# Substitutions in an antibody Fv modelled against ribosomal protein uL23

The starting design was an antibody Fv that sat against bacterial uL23, a protein of the large ribosomal subunit, mainly through its heavy-chain loops. All structures and outcomes described here came from computational prediction, and none from an experiment.

Target sequence: MAELKGVYEHIRAPLVTEKATKLNAQNKYAFWVEKRSNKIEIKKAIEAVYKVKVTSINIINMKGKSKRLRWGQEGRKSSWKKAFVTLKEGDQIKIT

Starting design: VH: QVQLVQSGAEVKKPGASVKVSCKASGYTFTFYYINWVRQATGQGLEWMGWMLPYYGITGYAQKFQGRVTMTRNTSISTAYMELSSLRSEDTAVYYCARLYYREMYPYAYYLDVWGQGTTVTVSS VL: QSVLTQPPSVSAAPGQKVTISCSGSSSNIGKGEVYWYQQLPGTAPKLLIYSNDERPSGIPDRFSGSKSGTSATLGITGLQTGDEADYYCGTPDFSRGARVVFGGGTKLTVL

In silico complex, binder last:
């Protein structure tokens, strides 16, 4: 339990959209990850949480909402990080 | 029209278990998290956990870890919540709710559609 | 104890304005967006405000929301007797994964 605390600091949630789930045929899975996490940390976290082997990770840094700012008001939203994680053949994200 | 319809009221004795069902319609069941929230009479909302039907994975509130099991049957678009070792304090209305999030900004997730609620009474 | 703090009750006369506060922390309201739910007596909660200040279709503009720092506010103007309900704030909590937390609820009485 204490060992897994650091792991959950890197993974926010799996992302399930029509587009993201189509990538499952390529054994790729989309995750919302902690903004400050690097590929090595994300790989270790995914492998620990889901008991799978990760063969590659593609990171996309997503900008926050871009909106017209009113005078004296900040309109920016937090940036976030999306990871596309490719698993070893035969591995998948499921809980039996 | 998006709808969540829950099973009927249950009366249980302490130490028993209860399993509440939540049938979804009007949307692609597997693409949305189902959350479970309970509310004791005259009390506030208490989040119990989430279950993601597509993968069958879960995240439980610490208070219920070890007593709650959330599952689904995707062929009938139905989610389930089972609570074991019931106590009188578990007497509540139990709700399922669909969690929505924006693909482009996941910090903005919320419960947009709720089931009608299932009353579970645990009497000693 | 609820994770988010709301006043237990508020009241005002028909036609008046009321505000309901919701206080959280940097791990929830400070990072995420705030939602408000209206729960009429004997019914399930209904989404009233999402993304801090957005209204679902069918919610009149006399309901408004705002967020500043780790706090949020629901505003209701032109109070009607039908607004008598319990109001809950909710938000994602990022202290351990993506979870949902609620305020303790505020009972609105329209006198």
């Amino acid at each position: 339990m204490a060992e897994l605390k650091g792991v959950y600091e890197h993974i926010r949630a799996p992302l399930v959209t029509e587009k993201a789930t189509k990538l499952n045929a390529q054994n790729k899975y989309a995750f919302w990850v902690e903004k400050r996490s690097n590929k090595i940390e994300i790989k270790k976290a995914i492998e620990a949480v889901y008991k799978v082997k990760v063969t590659s990770i593609n990171i996309i840094n997503m900008k926050g909402k871009s909106k017209r700012l009113r005078w004296g008001q900040e309109g920016r939203k937090s940036s976030w990080k999306k990871a596309f994680v490719t698993l070893k053949e035969g591995d998948q994200i499921k809980i039996t | 029209q998006v709808q969540l319809v829950q099973s009927g009221a249950e009366v249980k004795k302490p130490g028993a278990s209860v399993k509440v069902s939540c049938k979804a319609s009007g949307y692609t069941f597997t693409f949305y998290y189902i959350n479970w929230v309970r509310q004791a009479t005259g009390q506030g909302l208490e989040w119990m956990g989430w279950m993601l039907p597509y993968y069958g994975i879960t995240g439980y509130a610490q208070k219920f870890q070890g007593r709650v099991t959330m599952t689904r049957n995707t062929s009938i678009s139905t989610a389930y919540m089972e609570l074991s070792s019931l106590r009188s304090e578990d007497t509540a209305v139990y709700y399922c709710a669909r969690l929505y999030y924006r693909e482009m900004y996941p910090y903005a997730y919320y419960l947009d559609v709720w089931g009608q609620g299932t009353t579970v009474t645990v009497s000693s | 104890q609820s994770v988010l703090t709301q006043p237990p009750s508020v009241s005002a006369a028909p036609g008046q304005k009321v505000t309901i506060s919701c206080s959280g922390s940097s791990s929830n309201i400070g990072k995420g967006e705030v939602y408000w739910y209206q729960q009429l007596p004997g019914t399930a909660p209904k989404l009233l405000i999402y993304s801090n200040d957005e209204r679902p279709s069918g919610i009149p503009d006399r309901f408004s929301g705002s967020k500043s720092g780790t706090s949020a506010t629901l505003g209701i103007t032109g109070l009607q007797t039908g607004d008598e309900a319990d109001y809950y704030c909710g938000t994602p909590d990022f202290s351990r994964g993506a979870r949902v937390v609620f305020g303790g609820g505020t009972k609105l009485t329209v006198l």

Binder residues are marked HC (heavy chain) or LC (light chain) and numbered sequentially along each chain; unmarked residues belong to the target. CDR-H1 and CDR-H2 covered the surface around Pro14, Val16 and Tyr29, while CDR-H3 lay against Trp32, Trp80 and the loop containing Lys77. The light chain reached Arg12, Trp32 and Lys77. Each candidate was made from and compared with the working design, the best one so far.

(1) HC Tyr105→Val with LC Phe94→Ser was predicted to weaken binding greatly. HC Tyr105 had rested against Lys77 and Ser78, and LC Phe94 against Arg12 and Trp32, with a backbone hydrogen bond to Arg12. The candidate could not be placed reliably on the target. Losing two aromatic surfaces was a plausible cause, but their separate effects were unknown.

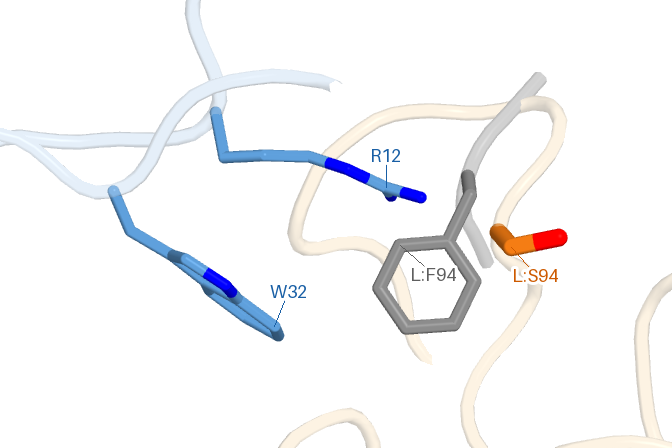
LC Phe94→Ser beside Arg12 and Trp32, with the old side chain gray, the new one orange and target residues blue. The close-ups each come from a single predicted structure, whose polar contacts are dashed; the text counts only contacts that most of the models share.

(2) HC Phe31→Asp came out behind in the prediction. The CDR-H1 phenylalanine had lain against Val16 and Glu18, and the candidate had no dependable pose. A carboxylate here may have been repelled by Glu18 while offering little to the nonpolar Val16.

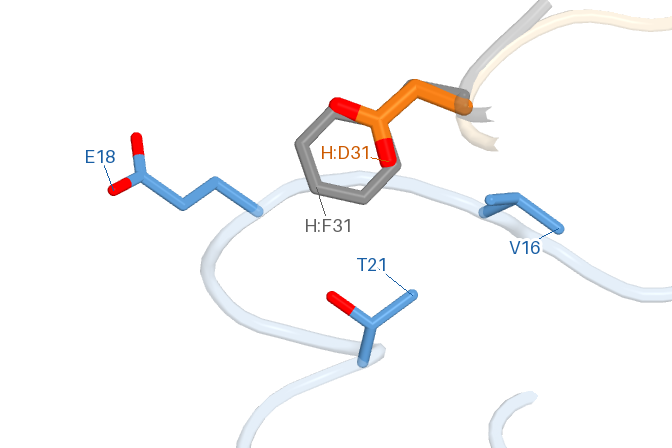
HC Phe31→Asp, laid onto the earlier design's pose, near Val16, Glu18 and Thr21.

(3) HC Leu52→Phe with LC Arg96→Ile was predicted to impair binding severely. HC Leu52 in CDR-H2 had fitted against Pro14 and Val16, whereas LC Arg96 only grazed Tyr8. The larger ring may have crowded the leucine's site, although the new pose was uncertain and neither substitution was tested alone.

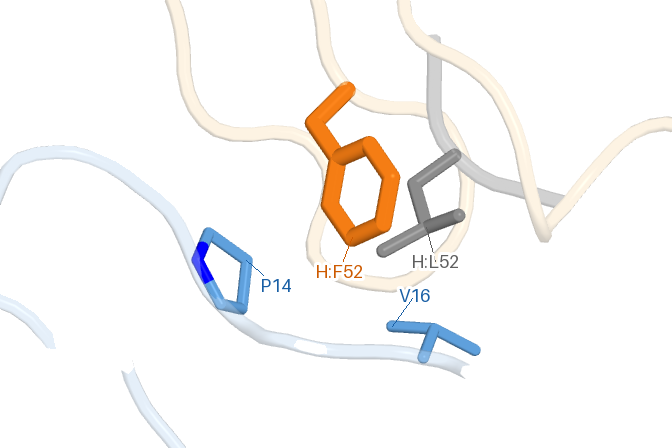
HC Leu52→Phe next to Pro14 and Val16.

(4) LC Lys31→Ser left predicted binding about the same. The CDR-L1 lysine had held a positive charge close to Arg12, and the serine made no consistent target contact. Relieving this apparent repulsion was evidently not enough to matter, and the starting design remained the working design.

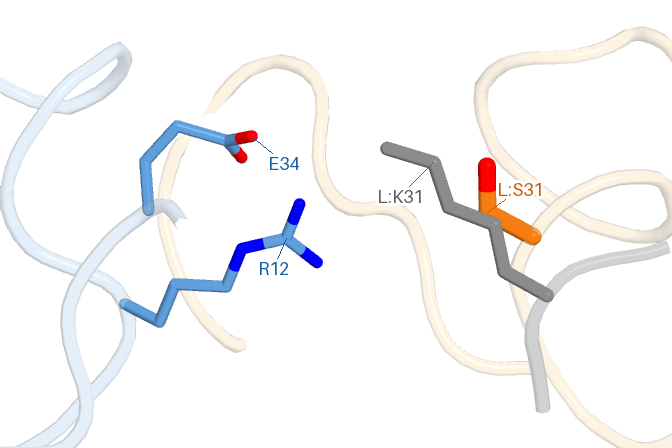
LC Lys31→Ser with Arg12 and Glu34.

(5) HC Met104→Asp with HC Tyr105→Asp was predicted to strengthen binding. In CDR-H3, HC Met104 had contacted Met62 and made a backbone hydrogen bond to Trp80; its replacement only brushed Lys65 and Trp80. HC Asp105 exchanged the tyrosine's contacts with Lys77 and Ser78 for packing against Lys65 and Lys77 and a salt bridge to Lys77. HC Arg102 also no longer sat near the like charge of Lys77. Acidic side chains appeared to suit these lysine-bearing loops, and both substitutions were carried forward.

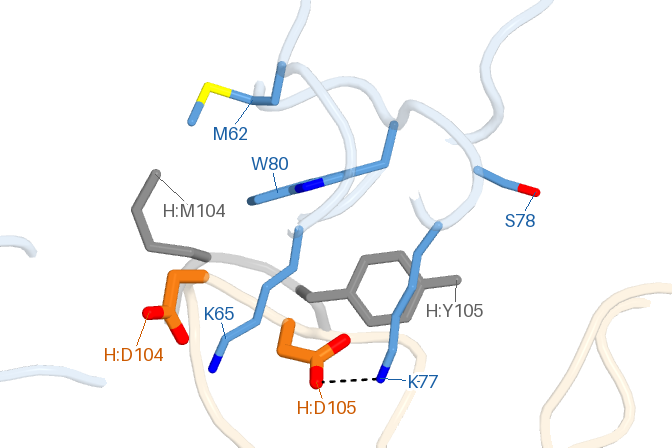
HC Met104→Asp and HC Tyr105→Asp among Met62, Lys65, Lys77, Ser78 and Trp80.

(6) HC Glu103→His made no appreciable difference to the prediction. In the working design, the glutamate lay against Thr17 and Lys82, hydrogen bonding to the first and forming a salt bridge with the second. Histidine retained only the packing on Thr17. The polar bonds may have contributed little beyond the cost of removing water from them. The glutamate stayed.

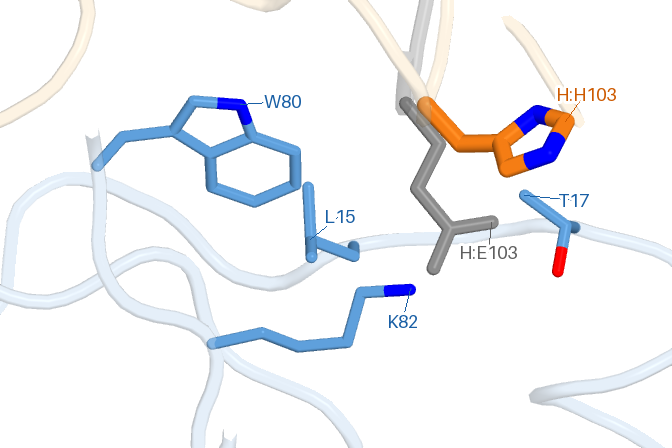
HC Glu103→His near Leu15, Thr17, Trp80 and Lys82.

(7) HC Tyr107→Leu came out level in the prediction. Leucine preserved the contacts with Trp32 and Ser78 but lost Trp80 and a hydrogen bond to the Ser79 backbone. Elsewhere, HC Phe31 reached Thr17 and HC Ile57 reached Lys94, while HC Arg72 let go of Thr96. A nonpolar side chain without a ring seemed sufficient here, but the substitution was not adopted.

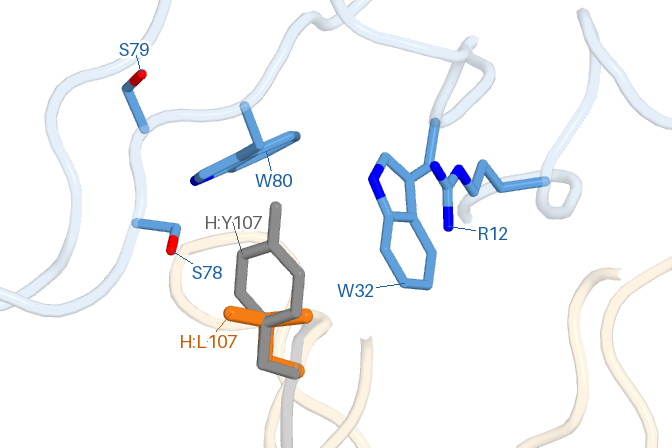
HC Tyr107→Leu with Trp32, Ser78, Ser79 and Trp80.

(8) LC Gly32→Asp was predicted to improve binding greatly. The CDR-L1 glycine had made no stable contact, whereas the aspartate formed a salt bridge with Arg12 on a target strand. Further bridges appeared from HC Asp104 to Lys65 and from LC Asp53 to Lys67. HC Phe31 gained contact with Thr17, and HC Arg72 stopped packing against Thr96. Pairing with Arg12 may have settled the Fv more closely against the target's basic surface. The substitution entered the working design.

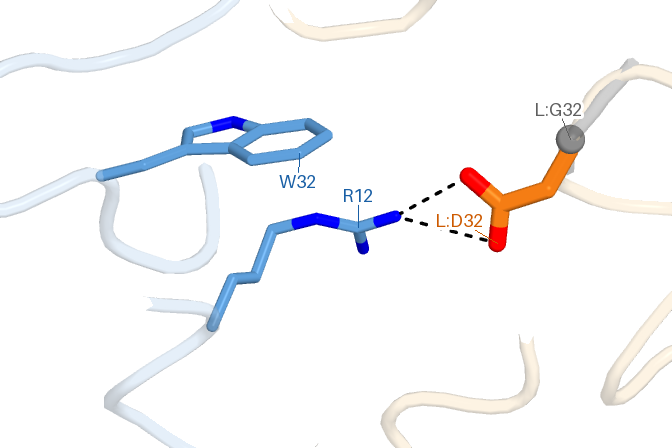
LC Gly32→Asp beside Arg12 and Trp32.

(9) HC Phe31→Leu with LC Ala98→Leu was predicted to bind about as tightly as the working design. HC Leu31 still met Val16 and Thr17 but no longer Glu18. In CDR-L3, LC Leu98 rested on Ala13, where the alanine had only skimmed Arg12, and HC Tyr109 gained contact with Trp32. These changes were either minor or offsetting, and neither substitution was kept.

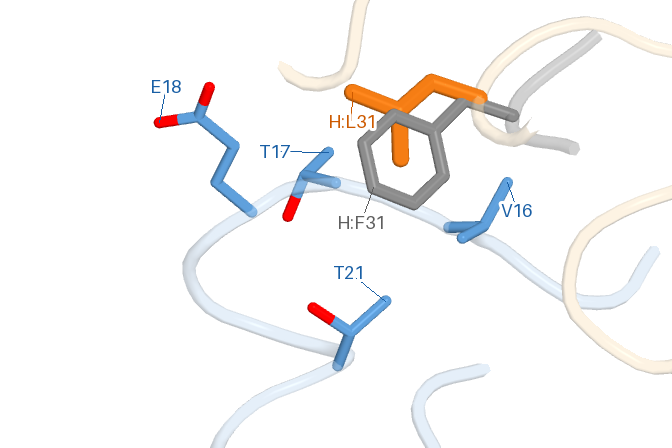
HC Phe31→Leu near Val16, Thr17, Glu18 and Thr21.

(10) LC Asp32→Lys came out far behind in the prediction. The salt bridge to Arg12 disappeared, and the lysine found no lasting partner. The bridge from LC Asp53 to Lys67 and a backbone hydrogen bond between HC Tyr55 and Ile95 were also lost. Together with the glycine comparison, this charge reversal suggested that the site favored a negative charge facing Arg12.

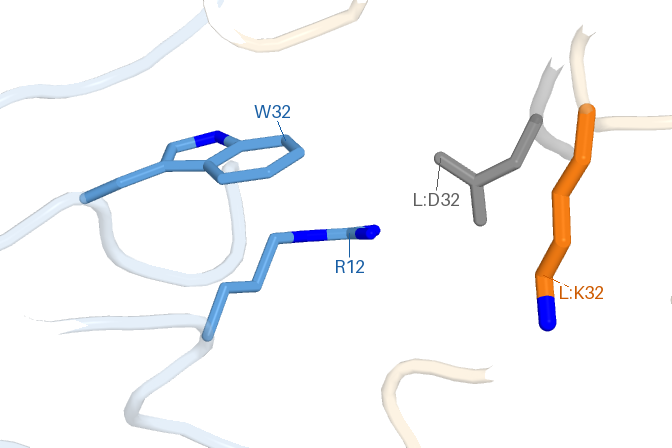
LC Asp32→Lys beside Arg12 and Trp32.

(11) With HC Phe31→Trp and LC Phe94→Ile, the Fv was predicted to bind more weakly. Despite its size, the tryptophan touched only Val16, giving up Thr17 and Glu18. The isoleucine stayed against Arg12 but lost Trp32. Either a poor fit in CDR-H1 or the missing aromatic contact in CDR-L3 could have been responsible.

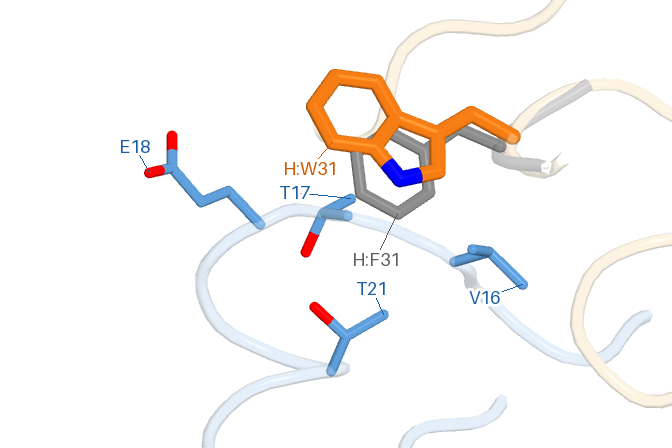
HC Phe31→Trp near Val16, Thr17, Glu18 and Thr21.

(12) HC Gly56→His with LC Phe94→Trp was predicted to impair binding. The tryptophan contacted Arg12 and Trp32 as the phenylalanine had. HC Gly56 had lightly touched Ile95 and Thr96, and the histidine lightly touched Lys94 and Thr96. Its neighbor HC Tyr55 now packed against Ile95 but lost their backbone hydrogen bond. Glycine permits backbone shapes that other residues resist, so CDR-H2 may have been strained, though a cost from the larger light-chain ring could not be excluded.

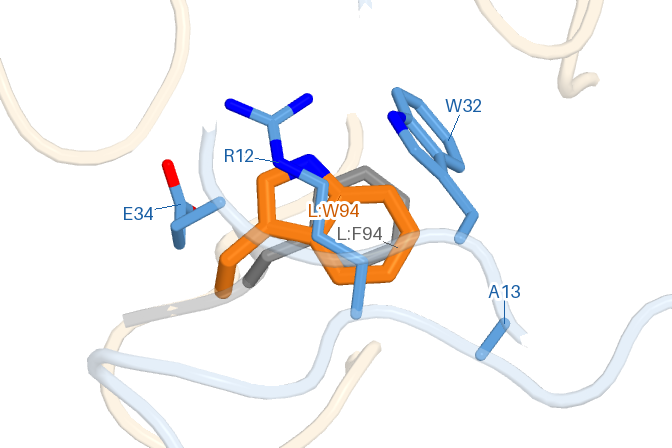
LC Phe94→Trp with Arg12, Ala13, Trp32 and Glu34.

(13) LC Asp53→Ile had essentially no effect on predicted binding. The CDR-L2 aspartate had formed a salt bridge with Lys67, and the isoleucine made no persistent contact. That bridge therefore appeared dispensable, making it an unlikely main cause of the outcomes for candidates 8 and 10.

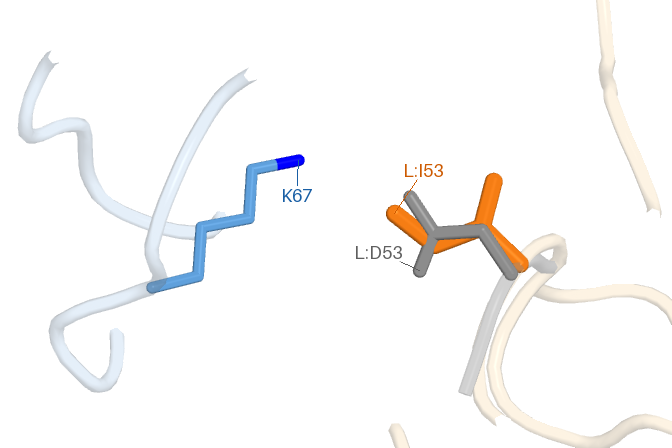
LC Asp53→Ile and the target's Lys67.

(14) LC Asp53→Glu came out about even in the prediction. The longer side chain kept the charge but not the bridge to Lys67, and the backbone hydrogen bond from HC Tyr55 to Ile95 was also absent. Losing that bond thus seemed insufficient to explain candidate 12. LC Asp53 was retained.

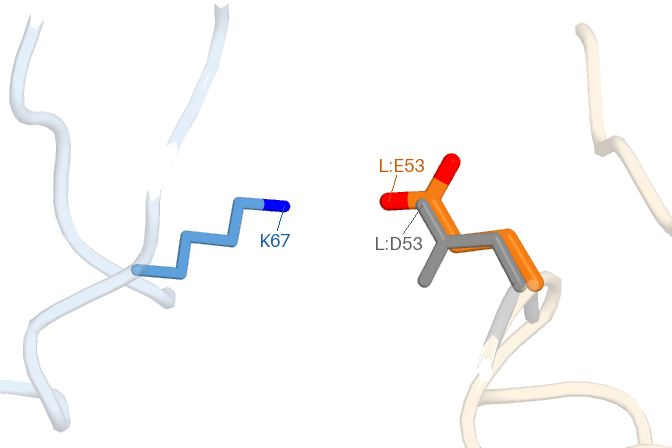
LC Asp53→Glu and the target's Lys67.

(15) HC Asp105→Asn with HC Tyr107→Phe was predicted to weaken binding sharply. The asparagine still lay against Lys77 but lost the salt bridge and the contact with Lys65. The phenylalanine kept Trp32, Ser78 and Trp80 but could not hydrogen bond to the Ser79 backbone. Because candidate 7 had lost that same bond without penalty, removal of the charge was the likelier cause, although it was not isolated.

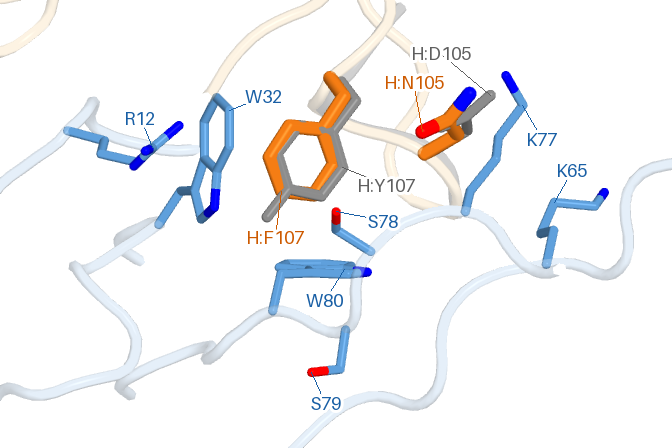
HC Asp105→Asn and HC Tyr107→Phe among Trp32, Lys65, Lys77, Ser78, Ser79 and Trp80.

(16) HC Phe31→Asn with HC Tyr55→Leu came out ahead in the prediction. The asparagine merely grazed Val16, where the ring had covered Val16, Thr17 and Glu18. HC Leu55 kept Tyr29 and the backbone bond to Ile95, but gave up Val16, Ile93 and Asn24, including a hydrogen bond to the last. HC Tyr54 traded packing on Val16 for Asn24, HC Tyr101 gained packing and a hydrogen bond at Ala13, and HC Arg102 was no longer close to Lys65. The direct contacts did not explain the gain; smaller side chains may have let the loops seat better. Both substitutions were carried forward.

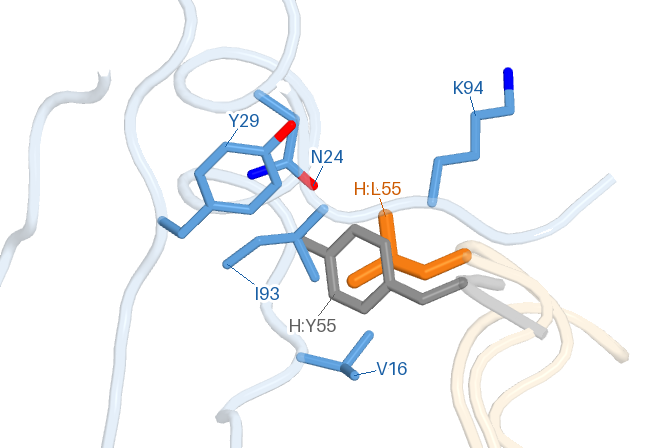
HC Tyr55→Leu with Val16, Asn24, Tyr29, Ile93 and Lys94.

(17) With HC Leu55→Val and HC Pro106→Ala, the Fv was predicted to bind far more weakly. The valine lost Tyr29 and the backbone bond to Ile95 and only just reached Thr21, while the alanine kept the proline's contacts with Trp32 and Trp80. The pose shifted, creating contacts along Val16, Thr17 and Glu18 but breaking those of HC Tyr33 with Pro14, HC Tyr54 with Asn24 and HC Ile57 with Ile93. The shorter, β-branched valine, a more flexible CDR-H3 or both may have caused the shift.

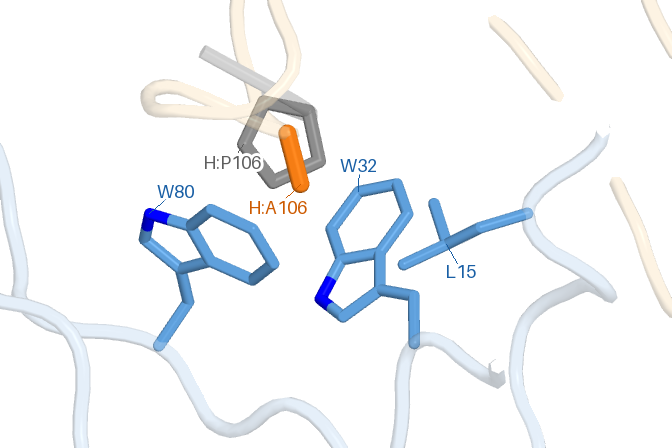
HC Pro106→Ala near Leu15, Trp32 and Trp80.

Candidate 16 was the best overall, with a confidently modelled interface and much stronger predicted binding than the starting design. It carried HC Phe31→Asn, HC Tyr55→Leu, HC Met104→Asp, HC Tyr105→Asp and LC Gly32→Asp.

Final design: VH: QVQLVQSGAEVKKPGASVKVSCKASGYTFTNYYINWVRQATGQGLEWMGWMLPYLGITGYAQKFQGRVTMTRNTSISTAYMELSSLRSEDTAVYYCARLYYREDDPYAYYLDVWGQGTTVTVSS VL: QSVLTQPPSVSAAPGQKVTISCSGSSSNIGKDEVYWYQQLPGTAPKLLIYSNDERPSGIPDRFSGSKSGTSATLGITGLQTGDEADYYCGTPDFSRGARVVFGGGTKLTVL

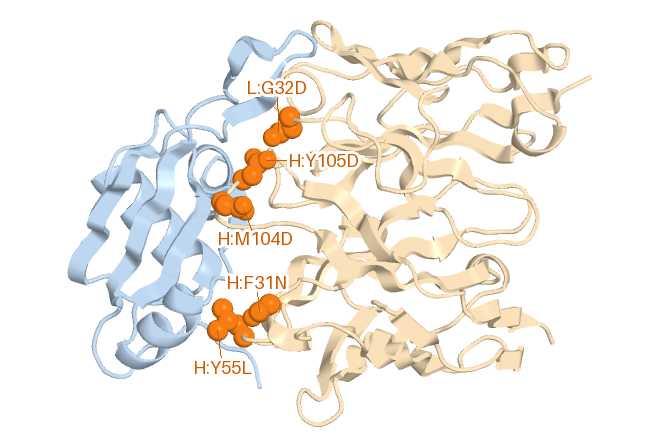
The final complex, with the target pale blue, the binder pale orange and side chains that differ from the start as orange spheres.

The predictions favored acidic side chains facing particular basic residues of uL23. The clearest case was LC Asp32 against Arg12, followed by the pair HC Asp104 and HC Asp105 against Lys65 and Lys77. The salt bridges to Lys67 and Lys82 could each be lost at little predicted cost.

The favored interface also covered Trp32 and Trp80 with HC Pro106 and HC Tyr107, where leucine was tolerated in place of the tyrosine, and set LC Phe94 against Arg12 and Trp32. HC Leu52 and HC Leu55 supplied medium-sized nonpolar contacts to Val16 and Tyr29. HC Tyr33 and HC Tyr101 hydrogen bonded to the target backbone around Pro14, though neither was varied, and HC position 31 needed no aromatic ring.

The predictions disfavored lysine at LC position 32 and aspartate at HC position 31. On the less certain evidence of paired substitutions, they also argued against neutralizing HC Asp105, enlarging HC Leu52 or HC Gly56, shortening HC Leu55, and replacing HC Pro106 or LC Phe94.